# Substitutions in a nanobody against an ABC-type transporter subunit

The target was a family 3 periplasmic subunit of an ABC-type transporter from Gemmatimonadaceae, possibly a single domain of it.

Target sequence: MDSKAFARALLACGALACSLPRDADGTLDRARHGTLRVGAFANPPWVIDTLGTLDGVEVRLVTDLARGLGARVTWIRKPEAELMEALHERELDLVVGGLTAAEPWAKQVAFTHPYHVDTVGVGVMPGAVTRTVVRQHVLAVAKGENAWLVHVERFLRARRPTIPAEMRSAGS

Starting nanobody, numbered sequentially: EVQLVESGGGLVQAGGSLGLSCSASGLTVSTTANGWYRQAPGKQREFVARISRSGFTVYADTVKGRFTISRDNAKNTVYLQMNSLKPEDTAVYYCSSSRDITDDYWGQGTLVTVSS

This is the structural model for those sequences.
Amino acid sequence: MDSKAFARALLACGALACSLPRDADGTLDRARHGTLRVGAFANPPWVIDTLGTLDGVEVRLVTDLARGLGARVTWIRKPEAELMEALHERELDLVVGGLTAAEPWAKQVAFTHPYHVDTVGVGVMPGAVTRTVVRQHVLAVAKGENAWLVHVERFLRARRPTIPAEMRSAGS
Amino acid sequence: EVQLVESGGGLVQAGGSLGLSCSASGLTVSTTANGWYRQAPGKQREFVARISRSGFTVYADTVKGRFTISRDNAKNTVYLQMNSLKPEDTAVYYCSSSRDITDDYWGQGTLVTVSS
């Protein structure tokens, strides 16, 4: 037996591994039991930054995500454009701030599938609603980190049933 | 010692153009991300433009299509070309450089005044 069967088993495992989601920069492997570098920009109720203390729906999601990985979170608080530039340059692992699928960053970063959908009223005067806009909320990761992206999407799917209540308690 | 020195500010009429320069010493612009920020009187400093180490550029929505950030690695200098200037662009413009997202150096600023 032996050497031929062993060689076939190795080739089969290699082919199967090549078809699985991969991270070009090894993000998921580095995050497990390590540090997760997360960019956050203020956008209540998703990210609330009160004198350097972070809270909000997406801050709690990230904290829970990191706990499941055994990771510590390093928060980087900057304006959205700077965080997206850093994510594109792979200086961050994740960016949060109430991003939506309509954001113009899709050429530079990868968005998760929407984890929450809501509607907001828009109008020409304060307090006057003339139409509604559907928002599809996403998180952002670096392009090519596909195992990391899948991991984050699976985490978000598991948390989806609790998001509406968390939005009401954090936002209002 | 790291120093960033901005130049090229001045008075310009609305619709005009102005080029700013930021000369760096004590660091190398080709290995840093570089940015421009501005602060109008009574306002908070706001992001204008940034160029990454790899040359990827990002702009504030209020300046997209009018401003262009670039750099010349041989001259160790970062530029901001400002076209179609508006009175709302009046501010002190600051150059910044970062070795990574957590480490920022700042210049002292150059005043740009746009008259109507």
């Amino acid at each position: 037996m032996d050497s031929k069967a062993f060689a076939r088993a190795l080739l089969a495992c290699g082919a199967l591994a090549c078809s699985l989601p991969r991270d070009a920069d090894g993000t998921l492997d580095r995050a497990r039991h390590g540090t997760l570098r997360v960019g956050a920009f203020a956008n209540p109720p998703w990210v609330i930054d009160t004198l350097g203390t972070l809270d909000g729906v997406e801050v709690r999601l990230v904290t829970d995500l990191a706990r499941g990985l055994g990771a510590r979170v390093t928060w980087i608080r900057k304006p959205e454009a700077e965080l997206m530039e850093a994510l594109h340059e792979r200086e961050l692992d994740l960016v949060v701030g109430g991003l939506t699928a309509a954001e113009p960053w899709a050429k530079q970063v990868a968005f998760t599938h929407p984890y929450h959908v809501d509607t907001v009223g828009v109008g020409v005067m304060p307090g006057a609603v003339t139409r509604t806009v559907v928002r599809q909320h996403v998180l952002a990761v670096a392009k090519g980190e596909n195992a990391w992206l899948v991991h984050v999407e699976r985490f978000l799917r598991a948390r989806r049933p609790t998001i509406p209540a968390e939005m009401r308690s954090a936002g209002s | 010692e790291v120093q960033l020195v901005e130049s090229g500010g001045g008075l310009v009429q609305a619709g005009g153009s102005l080029g700013l320069s930021c000369s760096a010493s004590g660091l190398t612009v080709s290995t840093t991300a570089n940015g421009w920020y501005r602060q109008a009187p009574g306002k908070q400093r706001e992001f204008v433009a940034r160029i990454s180490r790899s040359g990827f550029t990002v702009y504030a929505d209020t300046v997209k299509g009018r401003f262009t950030i670039s750099r010349d690695n041989a001259k160790n200098t970062v530029y901001l070309q400002m076209n179609s200037l508006k009175p709302e662009d009046t501010a002190v413009y600051y150059c910044s450089s970062s070795r990574d997202i957590t480490d920022d150096y700042w210049g002292q600023g150059t005043l740009v005044t746009v008259s109507s």

All structures and outcomes were computed rather than measured, so every statement about binding is a prediction from a modelled interface.

Step 1. R53Y/S54Y/I101T was predicted to destabilize the complex severely, leaving no reliable pose. In the parent, here the starting design, CDR2 residues R53 and S54 made a salt bridge to target E91 and a hydrogen bond to target E89. In CDR3, I101 lay against target I76, K78 and A86. Losing the charge, crowding the serine's position or adding polarity at 101 could each have been responsible.

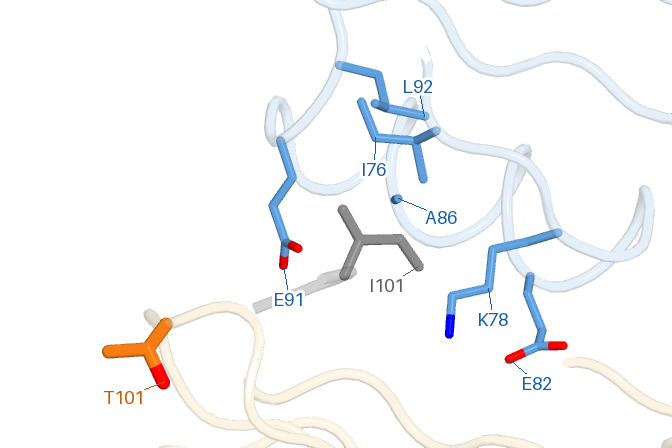
I101T overlaid on the parent's pose near target I76, K78 and A86, with the old side chain gray, the new one orange and target residues blue. Dashes in these pictures mark polar contacts in a single prediction; the text follows the consensus of the predictions, so the two can differ.

Step 2. With F56A/T102V the modelled interface deteriorated sharply, and the nanobody could not be placed with confidence. Its F56 had covered target E85, H88 and Q108, whereas T102 only grazed target I76. Removing the ring seemed the likelier cause.

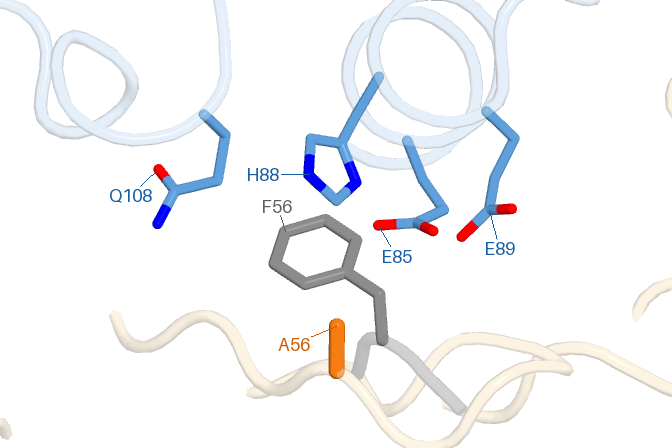
F56A beside target E85, H88 and Q108.

Step 3. S98G/T102F, both in CDR3, was computed to be neutral. Position 98 had no lasting target contact either way. The new phenylalanine reached target T74, I76 and L92, a largely nonpolar patch, and binder D100 and I101 gained contacts too. The extra packing did not translate into an advantage, and the parent stayed.

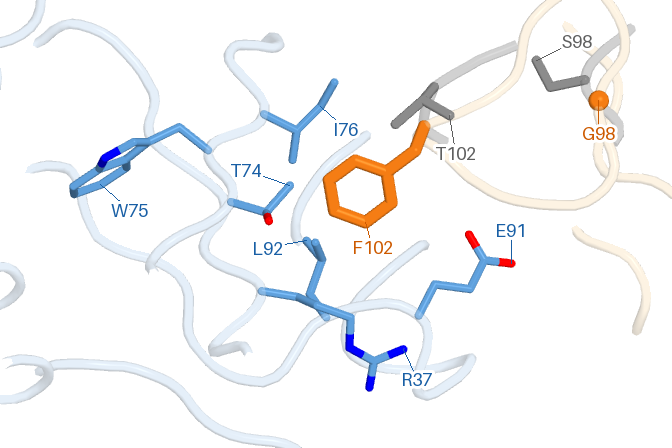
T102F and S98G, with target T74, I76 and L92.

Step 4. R99F/T102F also came out level with the parent by the score and was set aside. F102 found the same patch, while F99 merely brushed target E91, where arginine had made no stable contact. Binder I101 gained target L83 and L92, but framework F47 lost target A81.

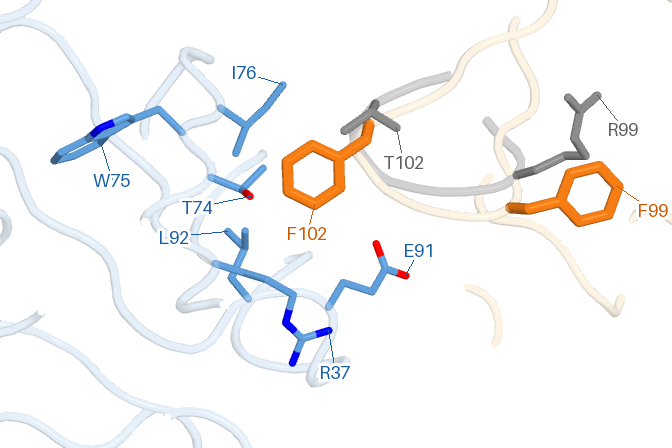
T102F and R99F, with target T74, I76, E91 and L92.

Step 5. R53K/F56L/V58S, all in CDR2, left predicted stability about unchanged and was not kept. Lysine preserved the salt bridge to target E91, and leucine still met target H88 and Q108. Serine gave up valine's packing against target A81, E85 and W105, and binder F47 and R50 lost contacts too. This suggested that thinner packing was tolerable with the charge at 53 retained.

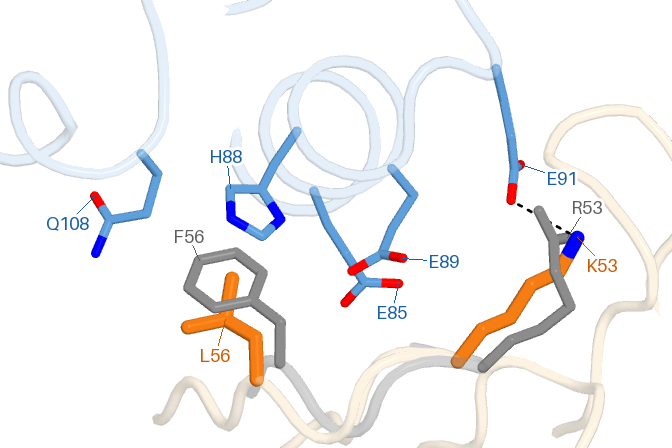
F56L and R53K, with target H88, E91 and Q108.

Step 6. S52L/I101F/T102L was computed to be highly unfavorable, with no dependable pose. Binder S52 had nestled against target E85 and E89, hydrogen bonding to the latter, which a leucine side chain cannot do. Phenylalanine may also have overfilled the space around I101.

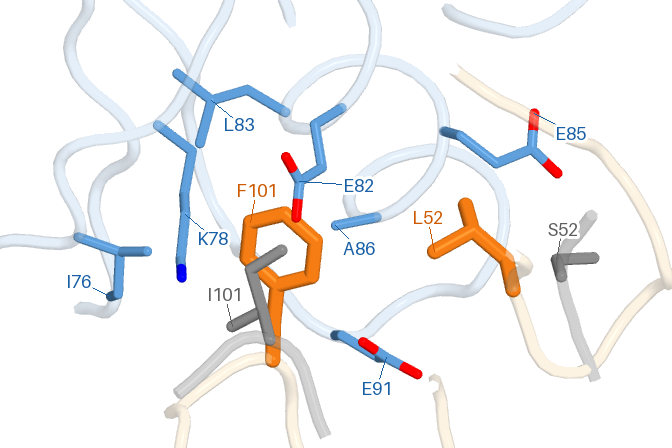
I101F and S52L, with target I76, K78, E85 and A86.

Step 7. F56L/S98G made no appreciable difference to the modelled interface, so the parent remained. L56 kept all three of the ring's target partners, E85, H88 and Q108, suggesting that aromaticity was dispensable there. Binder D100 and I101 gained packing, while R50 lost its salt bridge to target E82.

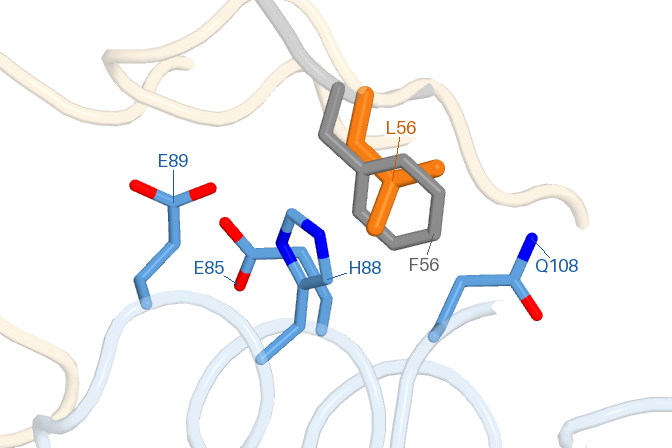
F56L against target E85, H88 and Q108.

Step 8. R53Y/D104T was far inferior by the score and gave no trustworthy pose. It removed the partners of two salt bridges at once: binder R53 to target E91, and binder D104 to target K78. Neutral side chains presumably complemented these charges poorly.

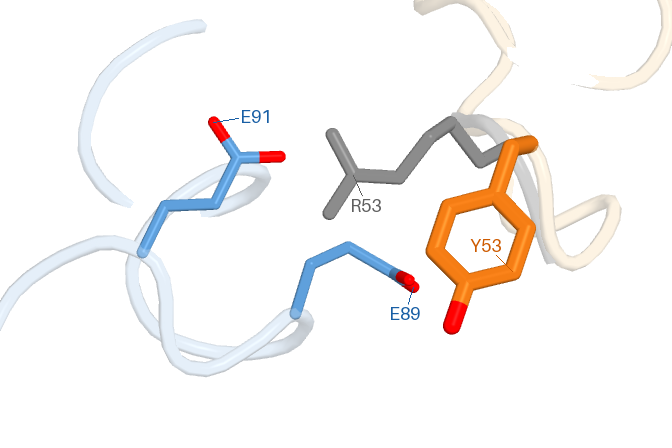
R53Y overlaid on the parent's pose near target E89 and E91.

Step 9. D100H/I101K in CDR3 was predicted to destabilize the complex greatly, and no clear pose emerged. D100 had only skimmed target E91. Lysine at 101 would put a positive charge beside target K78 and nonpolar I76, a plausible source of the loss.

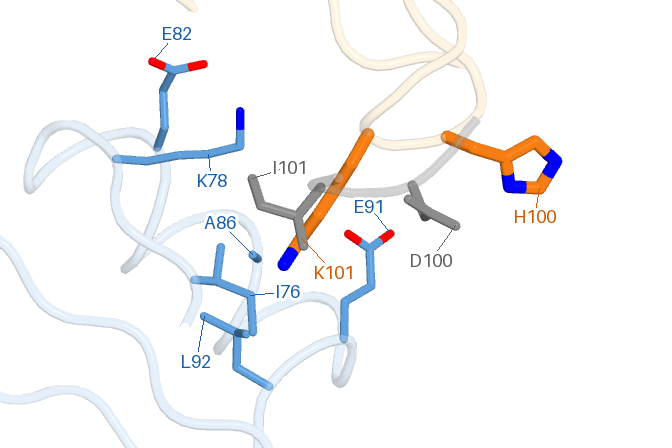
I101K and D100H, with target I76, K78 and E91.

Step 10. Under R50Y/S54K the modelled interface deteriorated badly, beyond any confident placement. In CDR2, R50 had bridged target E82 and E85, two acidic residues on one helix. Tyrosine could not supply that charge, and lysine may have been too long to replace the hydrogen bond from S54 to target E89.

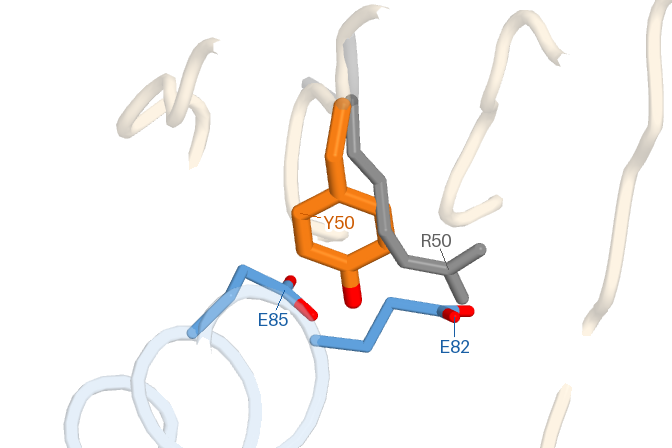
R50Y overlaid on the parent's pose near target E82 and E85.

Step 11. A33S/F56L/T57I was predicted to stabilize the complex and became the parent. In CDR1, alanine had hardly reached target E85, but serine hydrogen bonded to it. L56 preserved the earlier packing, and I57, like threonine, made no persistent target contact. Binder I101 gained target E82, while F47 and V58 each lost a contact. The new hydrogen bond was an attractive explanation, although A33S was not tested alone.

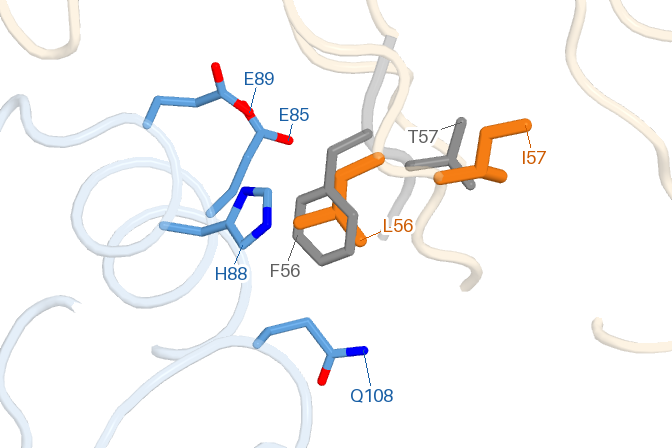
F56L and T57I, with target E85, H88 and Q108.

Step 12. S52R/S54K proved far inferior to the new parent by the score, with no reliable pose. Both serines had hydrogen bonded to target E89. Positive charge might seem suitable beside a glutamate, but these positions probably lacked room for long side chains.

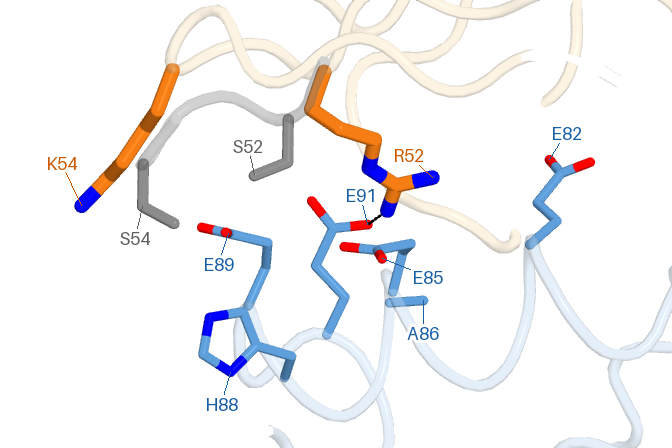
S52R and S54K, with target E85, H88 and E89.

Step 13. R50S/S54Y was computed to be strongly unfavorable, and the pose became uncertain. Serine could not replace this parent's salt bridge from R50 to target E85, and tyrosine brought bulk where S54 had met target E89. Either change could have sufficed.

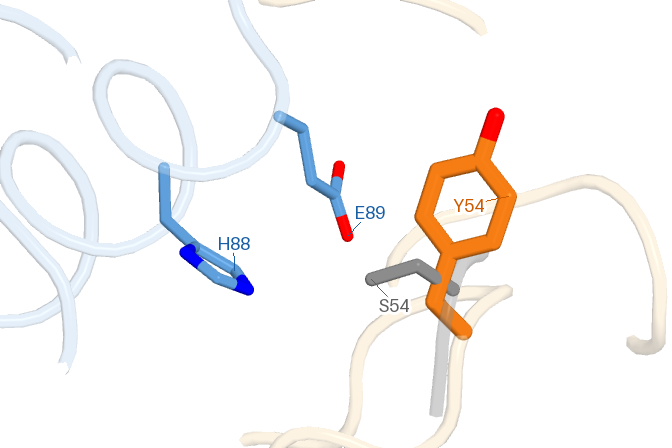
S54Y beside target H88 and E89.

Step 14. With R53L/V58T/I101L, the modelled interface deteriorated steeply and no convincing pose remained. Leucine at 53 could not form the salt bridge to target E91. The other substitutions were subtler, adding polarity beside target W105 and moving the branch of the side chain that had fitted against target I76, K78, E82 and A86.

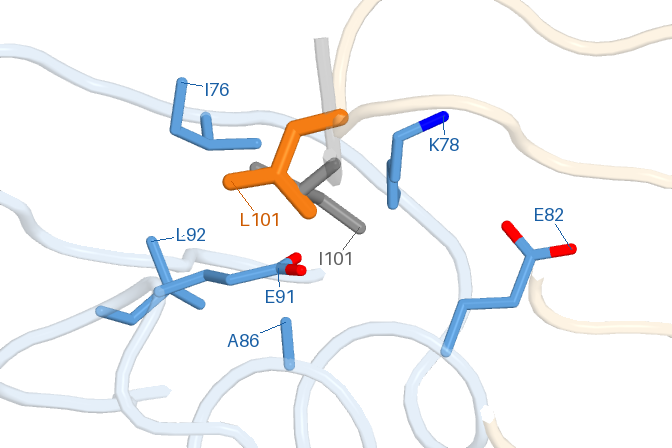
I101L among target I76, K78, E82 and A86.

Step 15. R53Y/D104Q was predicted to destabilize the complex heavily, again without a dependable pose. As in step 8, the binder lost the charges paired with target E91 and K78. Glutamine's polarity evidently did not compensate, although the tyrosine alone might have explained both results.

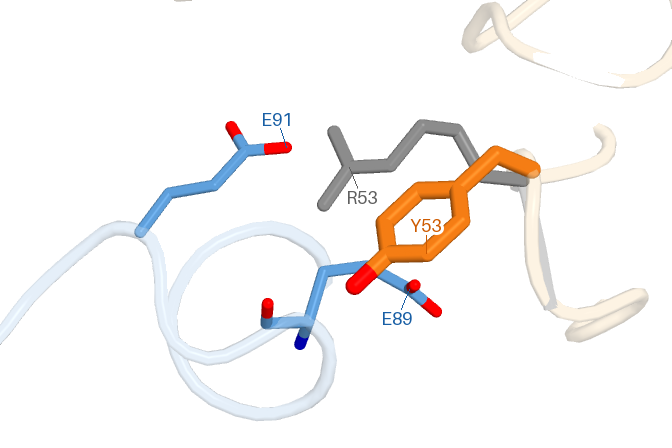
R53Y overlaid on the parent's pose near target E89 and E91.

Step 16. R99F/D104E was computed to be favorable and was carried forward. F99 only grazed target E91, as arginine had in this parent. E104 retained the negative charge, but the salt bridge to target K78 faded to a slight contact. Binder F47 and V58 regained target E82 and E85, respectively, while I101 lost E82. These contacts did not clearly explain the gain.

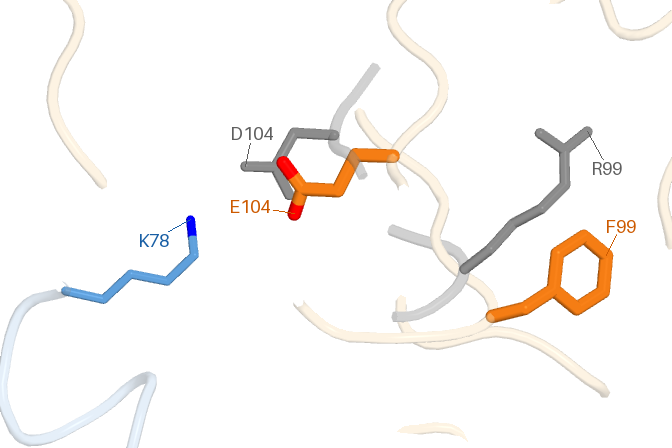
D104E and R99F, with target K78.

Step 17. L56G/I101V was much inferior by the score, and the nanobody could not be positioned reliably. Glycine removed the side chain covering target E85, H88 and Q108, and valine shortened the one against target I76, K78 and A86. The loss probably reflected too little packing at one or both sites.

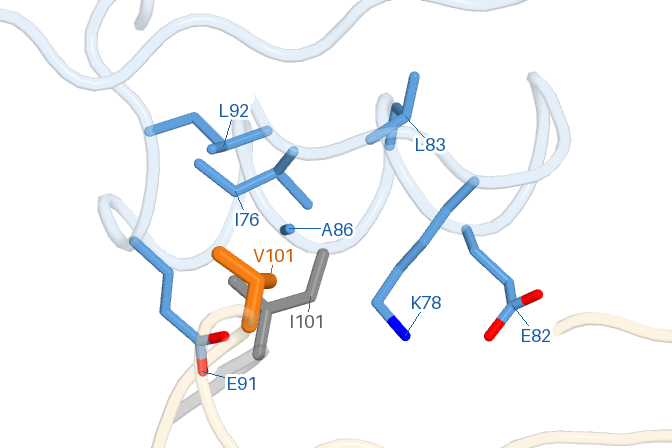
I101V among target I76, K78 and A86.

Step 18. With Y59F/T102F the modelled interface improved, and both substitutions were kept. Position 59 in CDR2 stayed at the fringe of target A81. Where threonine had grazed target I76, F102 packed against R37, T74, I76 and L92, and binder E104 formed a salt bridge to target K78. Since T102F had given no gain in steps 3 and 4, any benefit probably depended on Y59F or the changed parent.

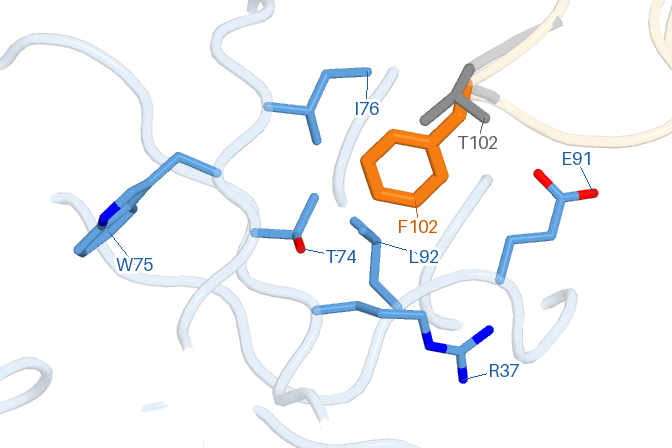
T102F against target R37, T74, I76 and L92.

That variant was the best overall. It carried A33S/F56L/T57I/Y59F/R99F/T102F/D104E, had a confidently modelled interface and was far superior to the start by the score.

Final nanobody: EVQLVESGGGLVQAGGSLGLSCSASGLTVSTTSNGWYRQAPGKQREFVARISRSGLIVFADTVKGRFTISRDNAKNTVYLQMNSLKPEDTAVYYCSSSFDIFDEYWGQGTLVTVSS

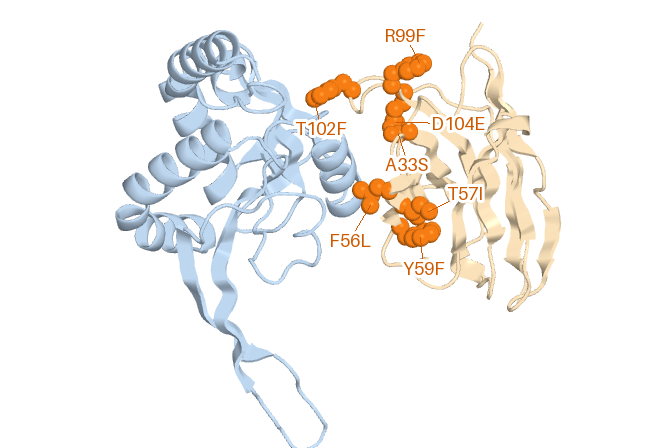
The final complex, with the target pale blue, the binder pale orange and the substituted side chains as orange spheres.

The predictions favored a binder that complemented the target's acidic stretch of E82, E85, E89 and E91. That meant arginine at binder position 50, arginine or lysine at 53, and small hydrogen-bonding serines at 33, 52 and 54, with framework Y37 and F47 meeting target E82. They also favored isoleucine at 101 against target I76, K78 and A86, leucine or phenylalanine at 56 against target H88 and Q108, and an acidic residue at 104 near target K78. Phenylalanine at 102 suited the patch around target I76 and L92, though its benefit appeared to depend on context.

The predictions argued against enlarging S52 or S54, neutralizing positions 50, 53 or 104, cutting 56 down to alanine or glycine, and replacing I101 even conservatively. Every such variant carried other substitutions, so these cautions remained inferences from recurring patterns.